The target was uS19, a protein of the small ribosomal subunit, and the binder was a nanobody (VHH) of 122 residues.

Target sequence: MPRSIKKGPFVDNHLIKKVEKAVAGNDKRPIKTWSRRSMIVPEMVGLTIAVHNGRLHVPVYVTENMVGYKLGEFAATRTFRGHSGDRKAKGAEESKASE

Starting nanobody: QVQLQESGGGLVQAGGSLRLSCAASGNTRNIDFTGWYRQAPGKERELVAGILSSGSTNYADSVKGRFTISRDNAKNTVYLQMNSLKPEDTAVYYCAVLQRSPVRPSIYYDYWGQGTQVTVSS

Backbone model:
């Protein structure tokens, strides 16, 4: 009896608040978030959302064709263990706290 | 509140076609996005195709060229035409909408249908 809708896509409240503030203030600075599971909604189009991939915040410029996907689908986890020792591919640069 | 009813699923042989329908009822104002998602056993649900209120569409790479999403505003219905079906397309297909909140414009409510089974036999 496989009826397995478990969790609808959702936008975390802290991300919603940041998006509201950025839109209201016409602020184009990147919005940092750890919310990889949040769905991309149309209000986010034109914003840059920096999504954490386990090592750093990956800037994602949101376009219309991304709506309906999760943010994390555009911030692939770059950490791989095939290069034993958990070396970053090249994104040695971490996201800085200041913008 | 939006209610969604999917239909059009079924059993089809590889290479065949199906057309899924997602009929929306209730308060259908401010629906900015409608998407078809699918979930195969043991896998996470994935977006297959989406259509914005502007008419812009997007497709998962695995279905580009085979699936077409379209909308009939007079019937409040979104369709997914699925051609050249493959066994790997077997899944439960869900439609979902994003409705913009009238109170807080950056907030969306997501509504989901119950799902319709698509089975593609080899």
């Amino acid at each position: 009896m496989p009826r397995s809708i478990k969790k609808g896509p959702f936008v975390d409240n802290h991300l919603i608040k940041k998006v509201e503030k950025a839109v209201a203030g016409n602020d184009k600075r990147p919005i940092k978030t750890w919310s990889r599971r949040s769905m991309i909604v149309p209000e986010m189009v034109g914003l840059t959302i920096a999504v954490h991939n386990g090592r750093l915040h990956v800037p994602v410029y949101v376009t219309e064709n991304m709506v309906g996907y999760k943010l994390g689908e555009f911030a692939a986890t770059r950490t791989f263990r095939g290069h034993s020792g958990d070396r970053k591919a090249k994104g040695a640069e971490e996201s800085k706290a200041s913008e | 509140q939006v209610q969604l009813q999917e239909s059009g699923g079924g059993l089809v042989q590889a290479g065949g076609s199906l057309r899924l329908s997602c009929a929306a009822s209730g308060n259908t104002r401010n629906i900015d996005f409608t998407g078809w998602y699918r979930q195969a056993p043991g896998k996470e649900r994935e977006l297959v195709a989406g259509i914005l209120s502007s008419g812009s569409t997007n497709y998962a790479d695995s279905v580009k060229g085979r699936f077409t999403i379209s909308r009939d505003n007079a019937k409040n219905t979104v369709y997914l035409q699925m051609n050249s079906l493959k066994p790997e397309d077997t899944a439960v297909y869900y439609c979902a909408v994003l409705q913009r909140s009238p109170v807080r414009p950056s907030i969306y409510y997501d509504y989901w249908g119950q799902g319709t089974q698509v089975t593609v036999s080899s």

Residues are numbered sequentially along each chain, without an antibody numbering scheme. The site on the target combined helical residues, including Ile16, Glu20, Pro42, Glu43, Glu64 and Asn65, with loop residues, including Phe10, Met39, Val41, Val67, Gly68 and Tyr69. At the start, the nanobody's CDR1, CDR2 and nearby framework covered Pro42 and the stretch from Glu64 to Tyr69, while CDR3 reached Ile16, Glu20 and the region from Met39 to Glu43.

All structures and outcomes here came from a prediction model, and real binding may differ. Every replacement named below was in the nanobody.

## Design 1: positions 33 and 107

Phe33Ile + Ile107Val was predicted to diminish binding greatly relative to the starting nanobody. Phe33 in CDR1 had rested against the target's Val67 and Gly68, and Ile107 in CDR3 against its Ile16. The model could not place the variant with confidence, so no new contacts could be read. Both replacements reduced hydrophobic bulk, and isoleucine offers no flat ring to lay over a glycine, but this design alone could not show which mattered. The starting nanobody was retained.

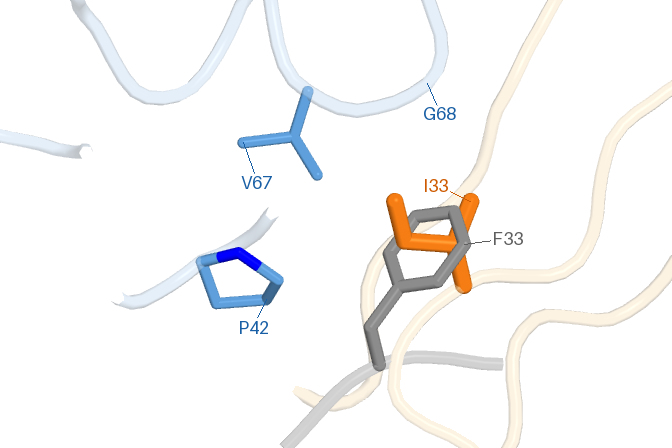
Phe33Ile near the target's Pro42, Val67 and Gly68, with the old side chain in gray, the new one in orange and target residues in blue. The close-ups each come from a single predicted structure, whose polar contacts are dashed; the text counts only contacts that most of the models share.

## Design 2: positions 33 and 107

Phe33Trp + Ile107Val ranked far better than the start. Trp33 covered the same target residues as phenylalanine, Val67 and Gly68, while Val107 only grazed Ile16 and Glu20. Elsewhere, the nanobody's Leu52 gained contact with the target's Pro42, and its Tyr37 lost contact with Met39.

Designs 1 and 2 differed only at position 33, so tryptophan was strongly preferred to isoleucine there. Glycine leaves its backbone exposed, and a broad ring probably suited that shallow surface. The gain over the start could not be divided between the replacements. Both were carried forward in the best design so far.

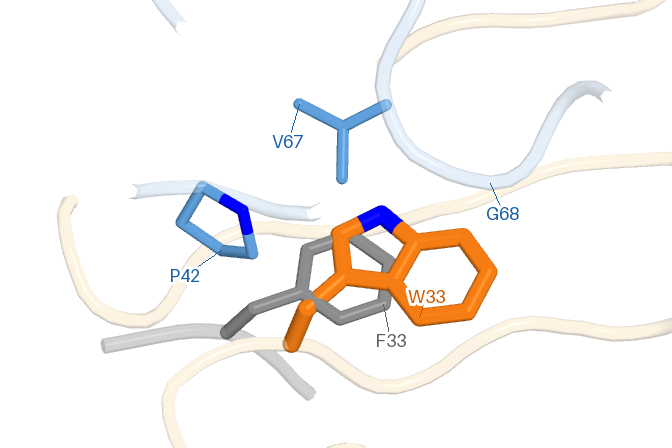
Phe33Trp beside the target's Pro42, Val67 and Gly68.

## Design 3: position 32

Asp32Thr was computed to be strongly unfavorable. This CDR1 position made only marginal contact with the target's Pro42, both before and after, so the contacts did not explain the loss. Aspartate may have supported the loop shape next to Trp33. Design 2 remained the best design so far.

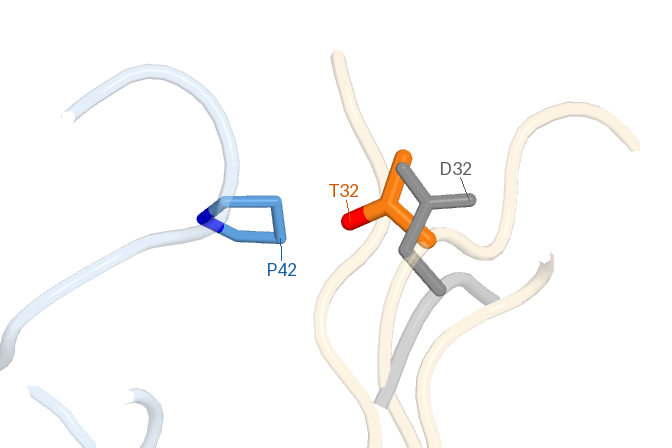
Asp32Thr next to the target's Pro42.

## Design 4: positions 54, 58 and 108

Ser54Arg + Asn58Met + Tyr108Asp was much less likely to bind, by the model. In CDR2, Ser54 had lain at the edge of the target's Glu64, and Asn58 had hydrogen-bonded to the backbone of Asn65 and Val67. In CDR3, Tyr108 had covered the target's Phe10, Val41, Pro42 and Glu43.

No reliable binding arrangement emerged. Methionine could not reproduce the amide's hydrogen bonds, and aspartate would have brought negative charge to a largely nonpolar patch beside a glutamate. Either could have contributed, as could the bulky arginine. None was kept.

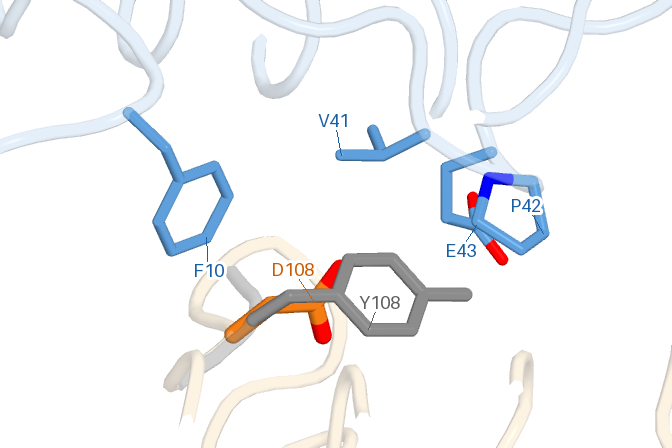
Tyr108Asp with the target's Phe10, Val41, Pro42 and Glu43, the variant laid onto the earlier design's pose.

## Design 5: positions 32, 56 and 107

Asp32Gly + Ser56Gly + Val107Ile ranked far worse than design 2. Ile107 restored packing against the target's Ile16, and Gly32 stayed just within reach of Pro42. In CDR2, Gly56 gave up the serine's hydrogen bond to the target's Glu64 and made no lasting contact. That loss, or the flexibility that glycine brings to loops, may have outweighed any benefit at position 107. The set was dropped.

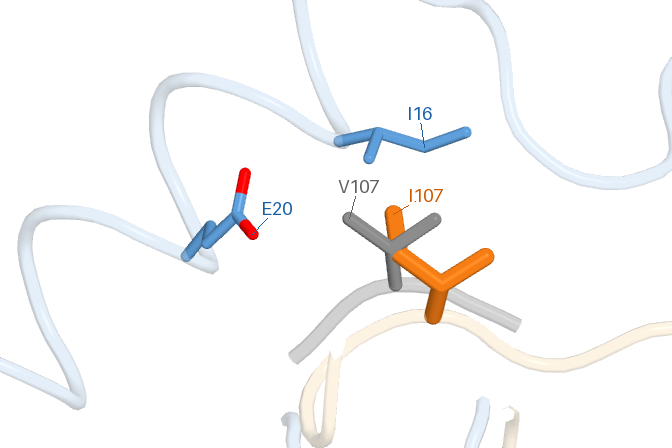
Val107Ile near the target's Ile16 and Glu20.

## Design 6: position 52

Leu52Thr was predicted to be very harmful. Leucine in CDR2 had spanned the target's Pro42 and Glu64, whereas threonine only brushed Glu64. The nanobody's Asn58 also lost its hydrogen bond to the Val67 backbone, and its Tyr108 lost contact with Glu43. The shorter, more polar side chain apparently left a gap that loosened other parts of the interface. Leu52 stayed.

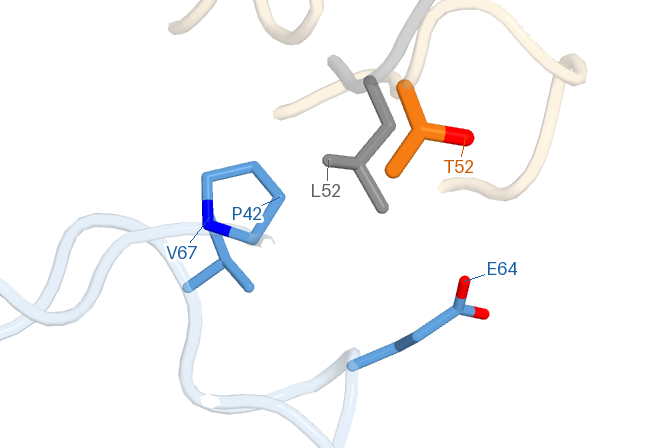
Leu52Thr among the target's Pro42, Glu64 and Val67.

## Design 7: positions 58 and 108

The model predicted that Asn58Thr + Tyr108Phe would diminish binding. Thr58 still touched and hydrogen-bonded to the target's Asn65, but did not reproduce asparagine's bonds to the Asn65 and Val67 backbone. Phe108 held the target's Val41 and Pro42 while losing Phe10 and Glu43. Both replacements thinned the interface, and their costs could not be separated. Neither was carried forward.

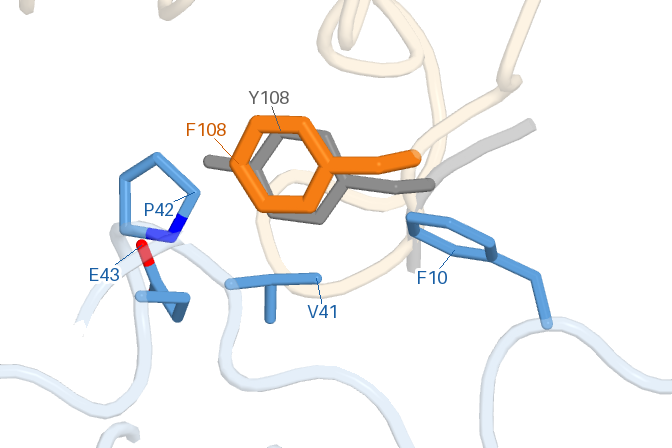
Tyr108Phe against the target's Phe10, Val41, Pro42 and Glu43.

## Design 8: position 110

Asp110Tyr ranked worse than design 2. Aspartate in CDR3 had formed a salt bridge with the target's Lys6 and touched Phe10. Tyrosine lost both, lying instead against Gly8, Pro9 and Met39, with a hydrogen bond from its backbone to that of the target's Lys7. The neighboring nanobody residue, Tyr111, picked up Lys6. The new contacts with the target's N-terminal stretch apparently did not compensate for those given up, and Asp110 was retained.

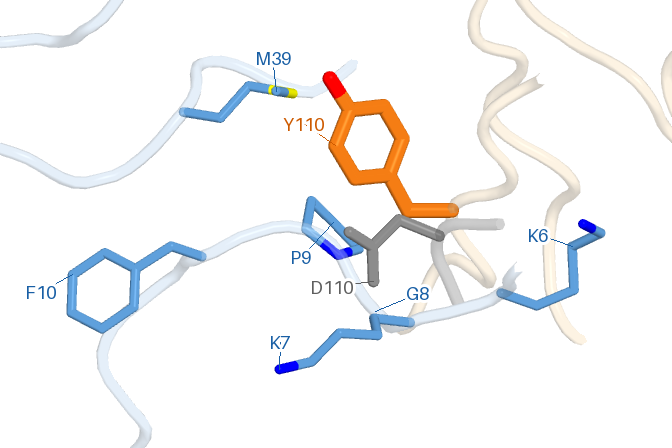
Asp110Tyr with the target's Lys6, Lys7, Gly8, Pro9, Phe10 and Met39.

## Design 9: positions 54 and 56

Ser54Asn + Ser56Gln was computed to be unfavorable. The hydrogen bond to the target's Glu64 moved from position 56 to Asn54, and Gln56 simply leaned on the glutamate. Since Glu64 still had a partner, the contacts gave no clear reason for the decline. The short serine may have provided better geometry. Design 2 was still the best design so far.

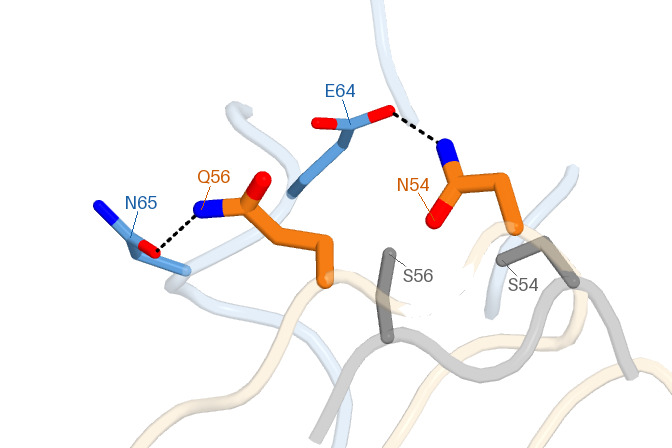
Ser56Gln and Ser54Asn near the target's Glu64 and Asn65.

## Design 10: positions 54, 104 and 111

Ser54Tyr + Arg104Tyr + Tyr111Arg was predicted to diminish binding sharply. Tyr54 gained packing and a hydrogen bond with the target's Glu64, but Tyr104 in CDR3 lost arginine's salt bridge to Glu20 and found no stable substitute. Position 111 had no persistent target contact in either form.

The nanobody also shifted, with its Leu98 reaching the target's Pro9 and its Tyr108 leaving Glu43. Losing the charge pair was a plausible cause, though it was not tested alone. All three replacements were discarded.

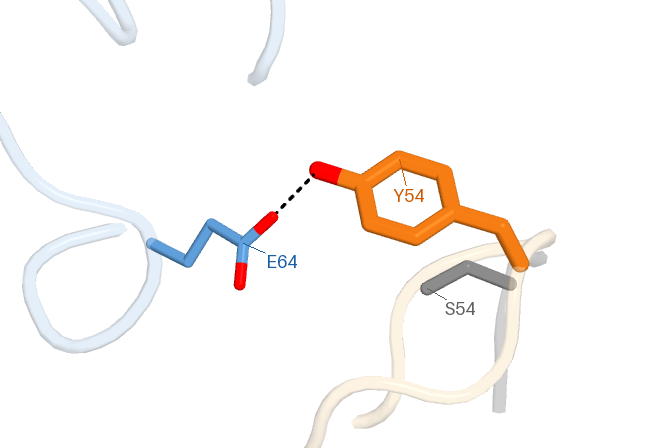
Ser54Tyr beside the target's Glu64.

## Design 11: position 106

With Ser106Asp, the nanobody was far less likely to bind, by the model. Serine in CDR3 had sat against the target's Glu20, with Glu43 nearby. The variant could not be confidently positioned, which left no new contacts to inspect. Repulsion between the added carboxylate and those glutamates was the likeliest explanation. Ser106 was kept.

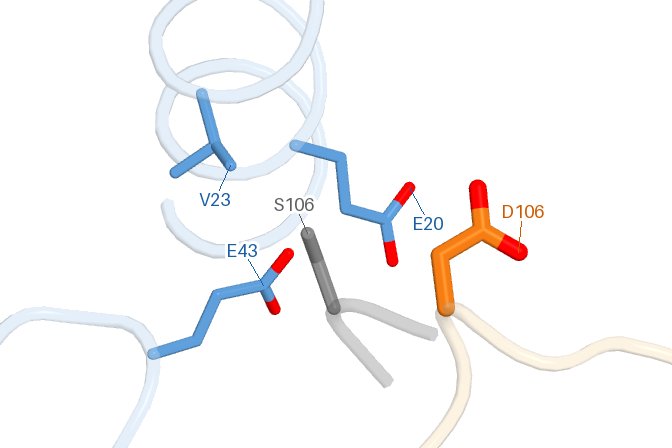
Ser106Asp near the target's Glu20, Val23 and Glu43.

## Design 12: position 110

Asp110Phe was predicted to be harmless, ranking about level with design 2. Like tyrosine, phenylalanine gave up the target's Lys6 and Phe10 for contact with Met39 and a backbone hydrogen bond to Lys7. The nanobody's Asn58 also lost its bond to the Val67 backbone.

Gains and losses seemed to cancel. The contacts did not show why phenylalanine fared better than tyrosine, although a wholly nonpolar ring may have suited Met39. The best design so far did not change.

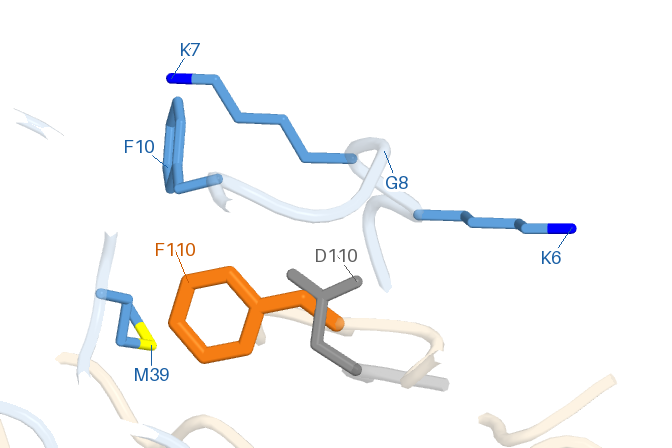
Asp110Phe with the target's Lys6, Lys7, Gly8, Phe10 and Met39.

## Design 13: positions 56, 59 and 104

Ser56Val + Tyr59His + Arg104Glu ranked worse than design 2. Val56 touched the target's Glu64 but had no hydroxyl to bond with it. His59 in CDR2, like the tyrosine before it, only skimmed the target's Tyr69. Glu104 lost the salt bridge to Glu20, as expected when like charges replace opposite ones, and held no other contact.

The nanobody settled differently and gained a salt bridge from its framework Glu44 to the target's Lys70. This apparently fell short of making up for the lost polar contacts, and the set was rejected.

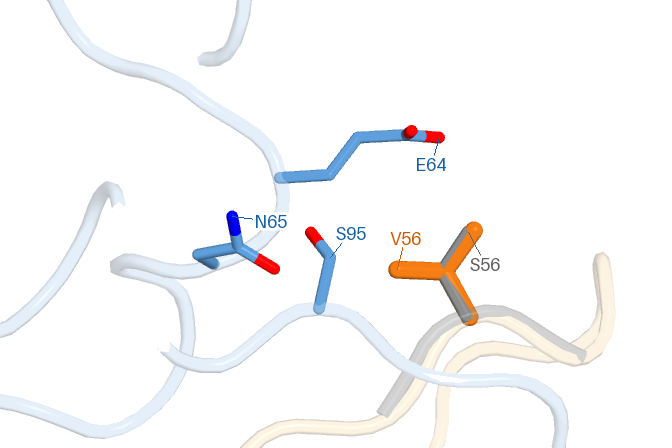
Ser56Val with the target's Glu64, Asn65 and Ser95, the old binder laid onto the new pose.

## Design 14: position 110

Asp110Ile was predicted to boost binding. Isoleucine surrendered the salt bridge to the target's Lys6, as both aromatic residues had, but it kept Phe10 while adding Met39. A compact hydrophobic side chain seemed able to sit between these nonpolar residues, whereas the rings had reached Met39 at the expense of Phe10. Ile110 was carried forward, making this the best design so far.

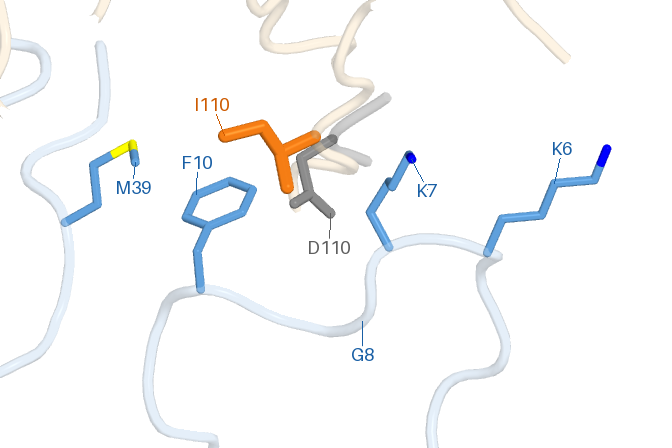
Asp110Ile with the target's Lys6, Lys7, Gly8, Phe10 and Met39.

## Design 15: positions 59, 107 and 109

Tyr59Gln + Val107Tyr + Tyr109Gln was computed to be favorable relative to design 14. Val107 had scarcely reached the target's Ile16, whereas Tyr107 lay against both Ile16 and Glu20, which are a helical turn apart. Gln59 remained peripheral, near the target's Tyr69 and Lys90, and Gln109 in CDR3 stayed at the fringe of Phe10.

The larger ring at 107 was the most visible gain, but the pose also shifted and no replacement was tested alone. All three entered the best design so far.

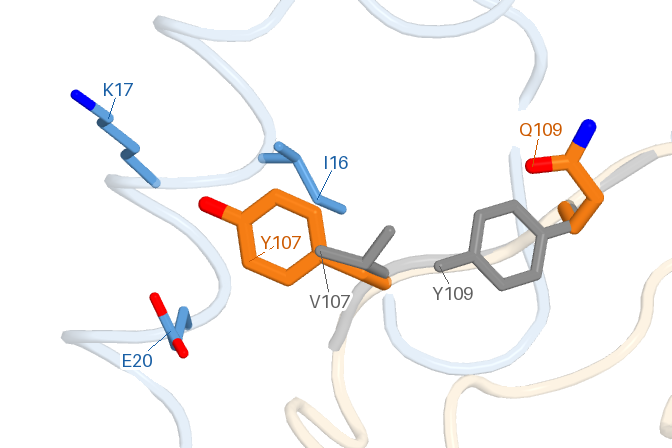
Val107Tyr and Tyr109Gln, with the target's Ile16, Lys17 and Glu20 drawn and the old binder laid onto the new pose.

## Design 16: positions 106 and 110

Ser106Leu + Ile110Phe ranked far worse than design 15, in which Ser106 hydrogen-bonded to the target's Glu43. Leucine still touched Glu20 and Glu43 but could not make that bond. Phe110 again left the target's Phe10, lying along Lys7, Gly8, Pro9 and Met39 and bonding backbone to backbone with Lys7.

The nanobody moved, and its Tyr111 and Trp112 gained contact with Lys6 and Lys7, respectively. Meanwhile its Asp32 lost Pro42, Leu98 lost Phe10, and Arg104 lost the salt bridge to Glu20. Together, the replacements seemed to draw CDR3 toward the target's N-terminus at the expense of the main site. Neither was kept.

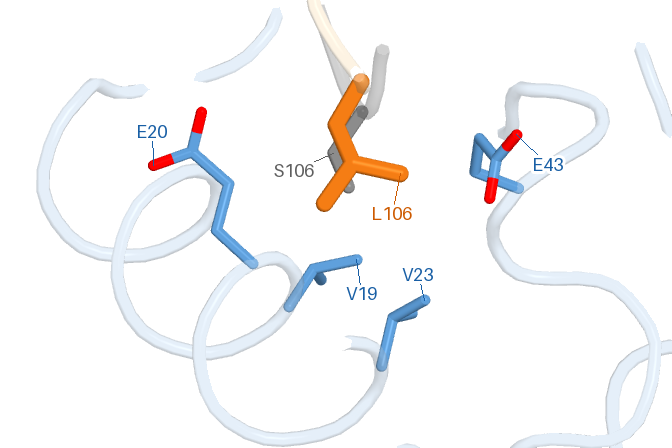
Ser106Leu among the target's Val19, Glu20, Val23 and Glu43.

## Design 17: positions 52 and 108

Leu52Ile + Tyr108Phe was predicted to be very harmful. In design 15, Leu52 reached the target's Pro42, Glu64 and Val67, but isoleucine retained only Glu64. Like threonine, it branches close to the backbone, a shape that seemed to fit poorly here. Phe108 preserved the ring's packing but, lacking the hydroxyl, lost tyrosine's hydrogen bond to the target's Glu43 backbone. The nanobody's Asp32 also left Pro42. Either replacement could have driven the decline, and both were dropped.

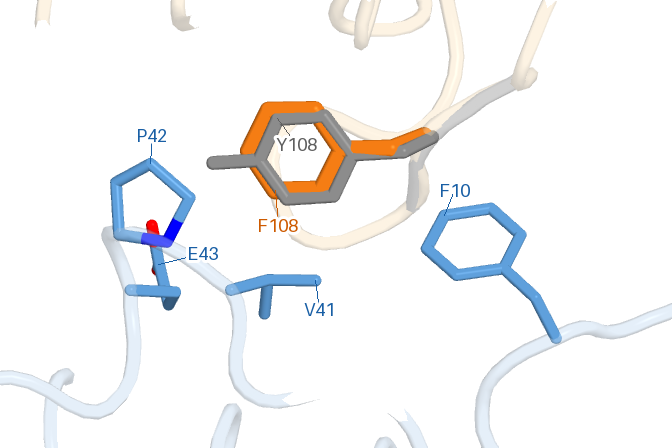
Tyr108Phe against the target's Phe10, Val41, Pro42 and Glu43, the old binder laid onto the new pose.

## Design 18: position 58

Asn58Pro was computed to be strongly unfavorable. Proline remained against the target's Asn65 but lost the hydrogen bonds to the Asn65 and Val67 backbone. This single replacement supported the inference from the methionine and threonine variants that the amide helped anchor CDR2, although proline may also have strained the nanobody's own backbone. Asn58 was retained.

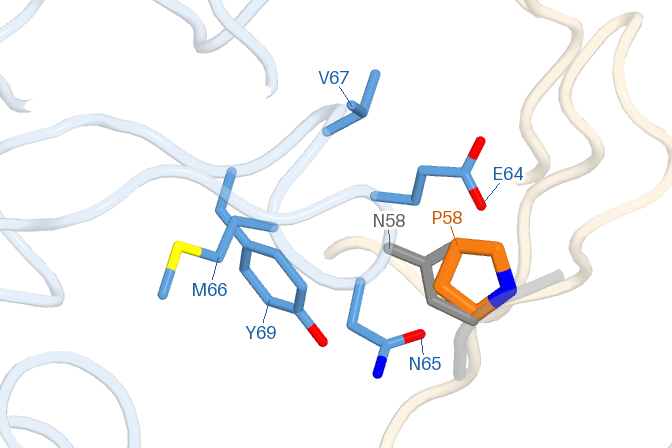
Asn58Pro beside the target's Glu64, Asn65, Met66, Val67 and Tyr69.

## The final design

Design 15 was the best overall, ranking far better than the start with a confidently predicted interface. Relative to the starting nanobody, it carried Phe33Trp + Tyr59Gln + Ile107Tyr + Tyr109Gln + Asp110Ile.

Final nanobody: QVQLQESGGGLVQAGGSLRLSCAASGNTRNIDWTGWYRQAPGKERELVAGILSSGSTNQADSVKGRFTISRDNAKNTVYLQMNSLKPEDTAVYYCAVLQRSPVRPSYYQIYWGQGTQVTVSS

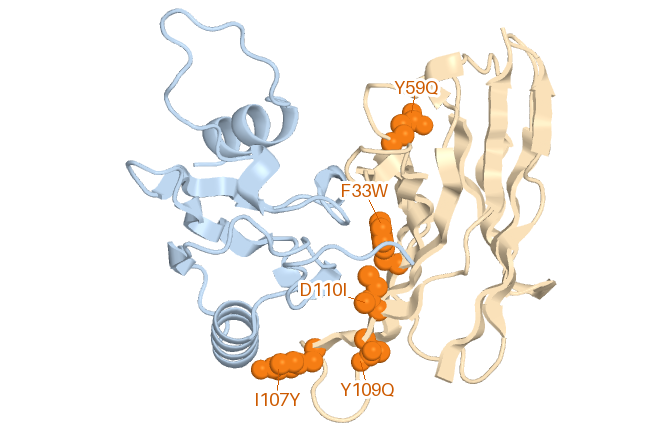
The whole final complex, with the target in pale blue, the nanobody in pale orange and the side chains that differ from the start as orange spheres.

## What the predictions favored on this target

Along the target's Glu64 to Tyr69 stretch, the predictions favored a broad aromatic ring at nanobody position 33, leucine at 52 to reach Pro42 and Val67, and asparagine at 58 to bond with the backbone. Ser56 suited Glu64, though it was never replaced alone. Asp32 was preferred for reasons the contacts did not reveal. Framework Tyr37 and Leu47 completed this side at Gly68 and Tyr69 and were never varied.

In CDR3, the preferred arrangement met the target's nonpolar Phe10, Met39, Val41 and Pro42 with Leu98 (also never varied), Tyr108 and a compact hydrophobic residue at 110. The target's Glu20 and Glu43 were matched by a positive charge at 104 and a small hydrogen-bond donor at 106, with Tyr107 lying across Ile16 and Glu20. The evidence for 104, 107 and 108 came only from combined replacements.

The predictions argued against isoleucine at 33, side chains branched near the backbone at 52, loss of the amide at 58, and acidic residues facing the target's glutamates. Aromatic rings at 110 brought no improvement, and added contact with the target's N-terminal stretch did not pay when it came at the cost of the packing around Phe10.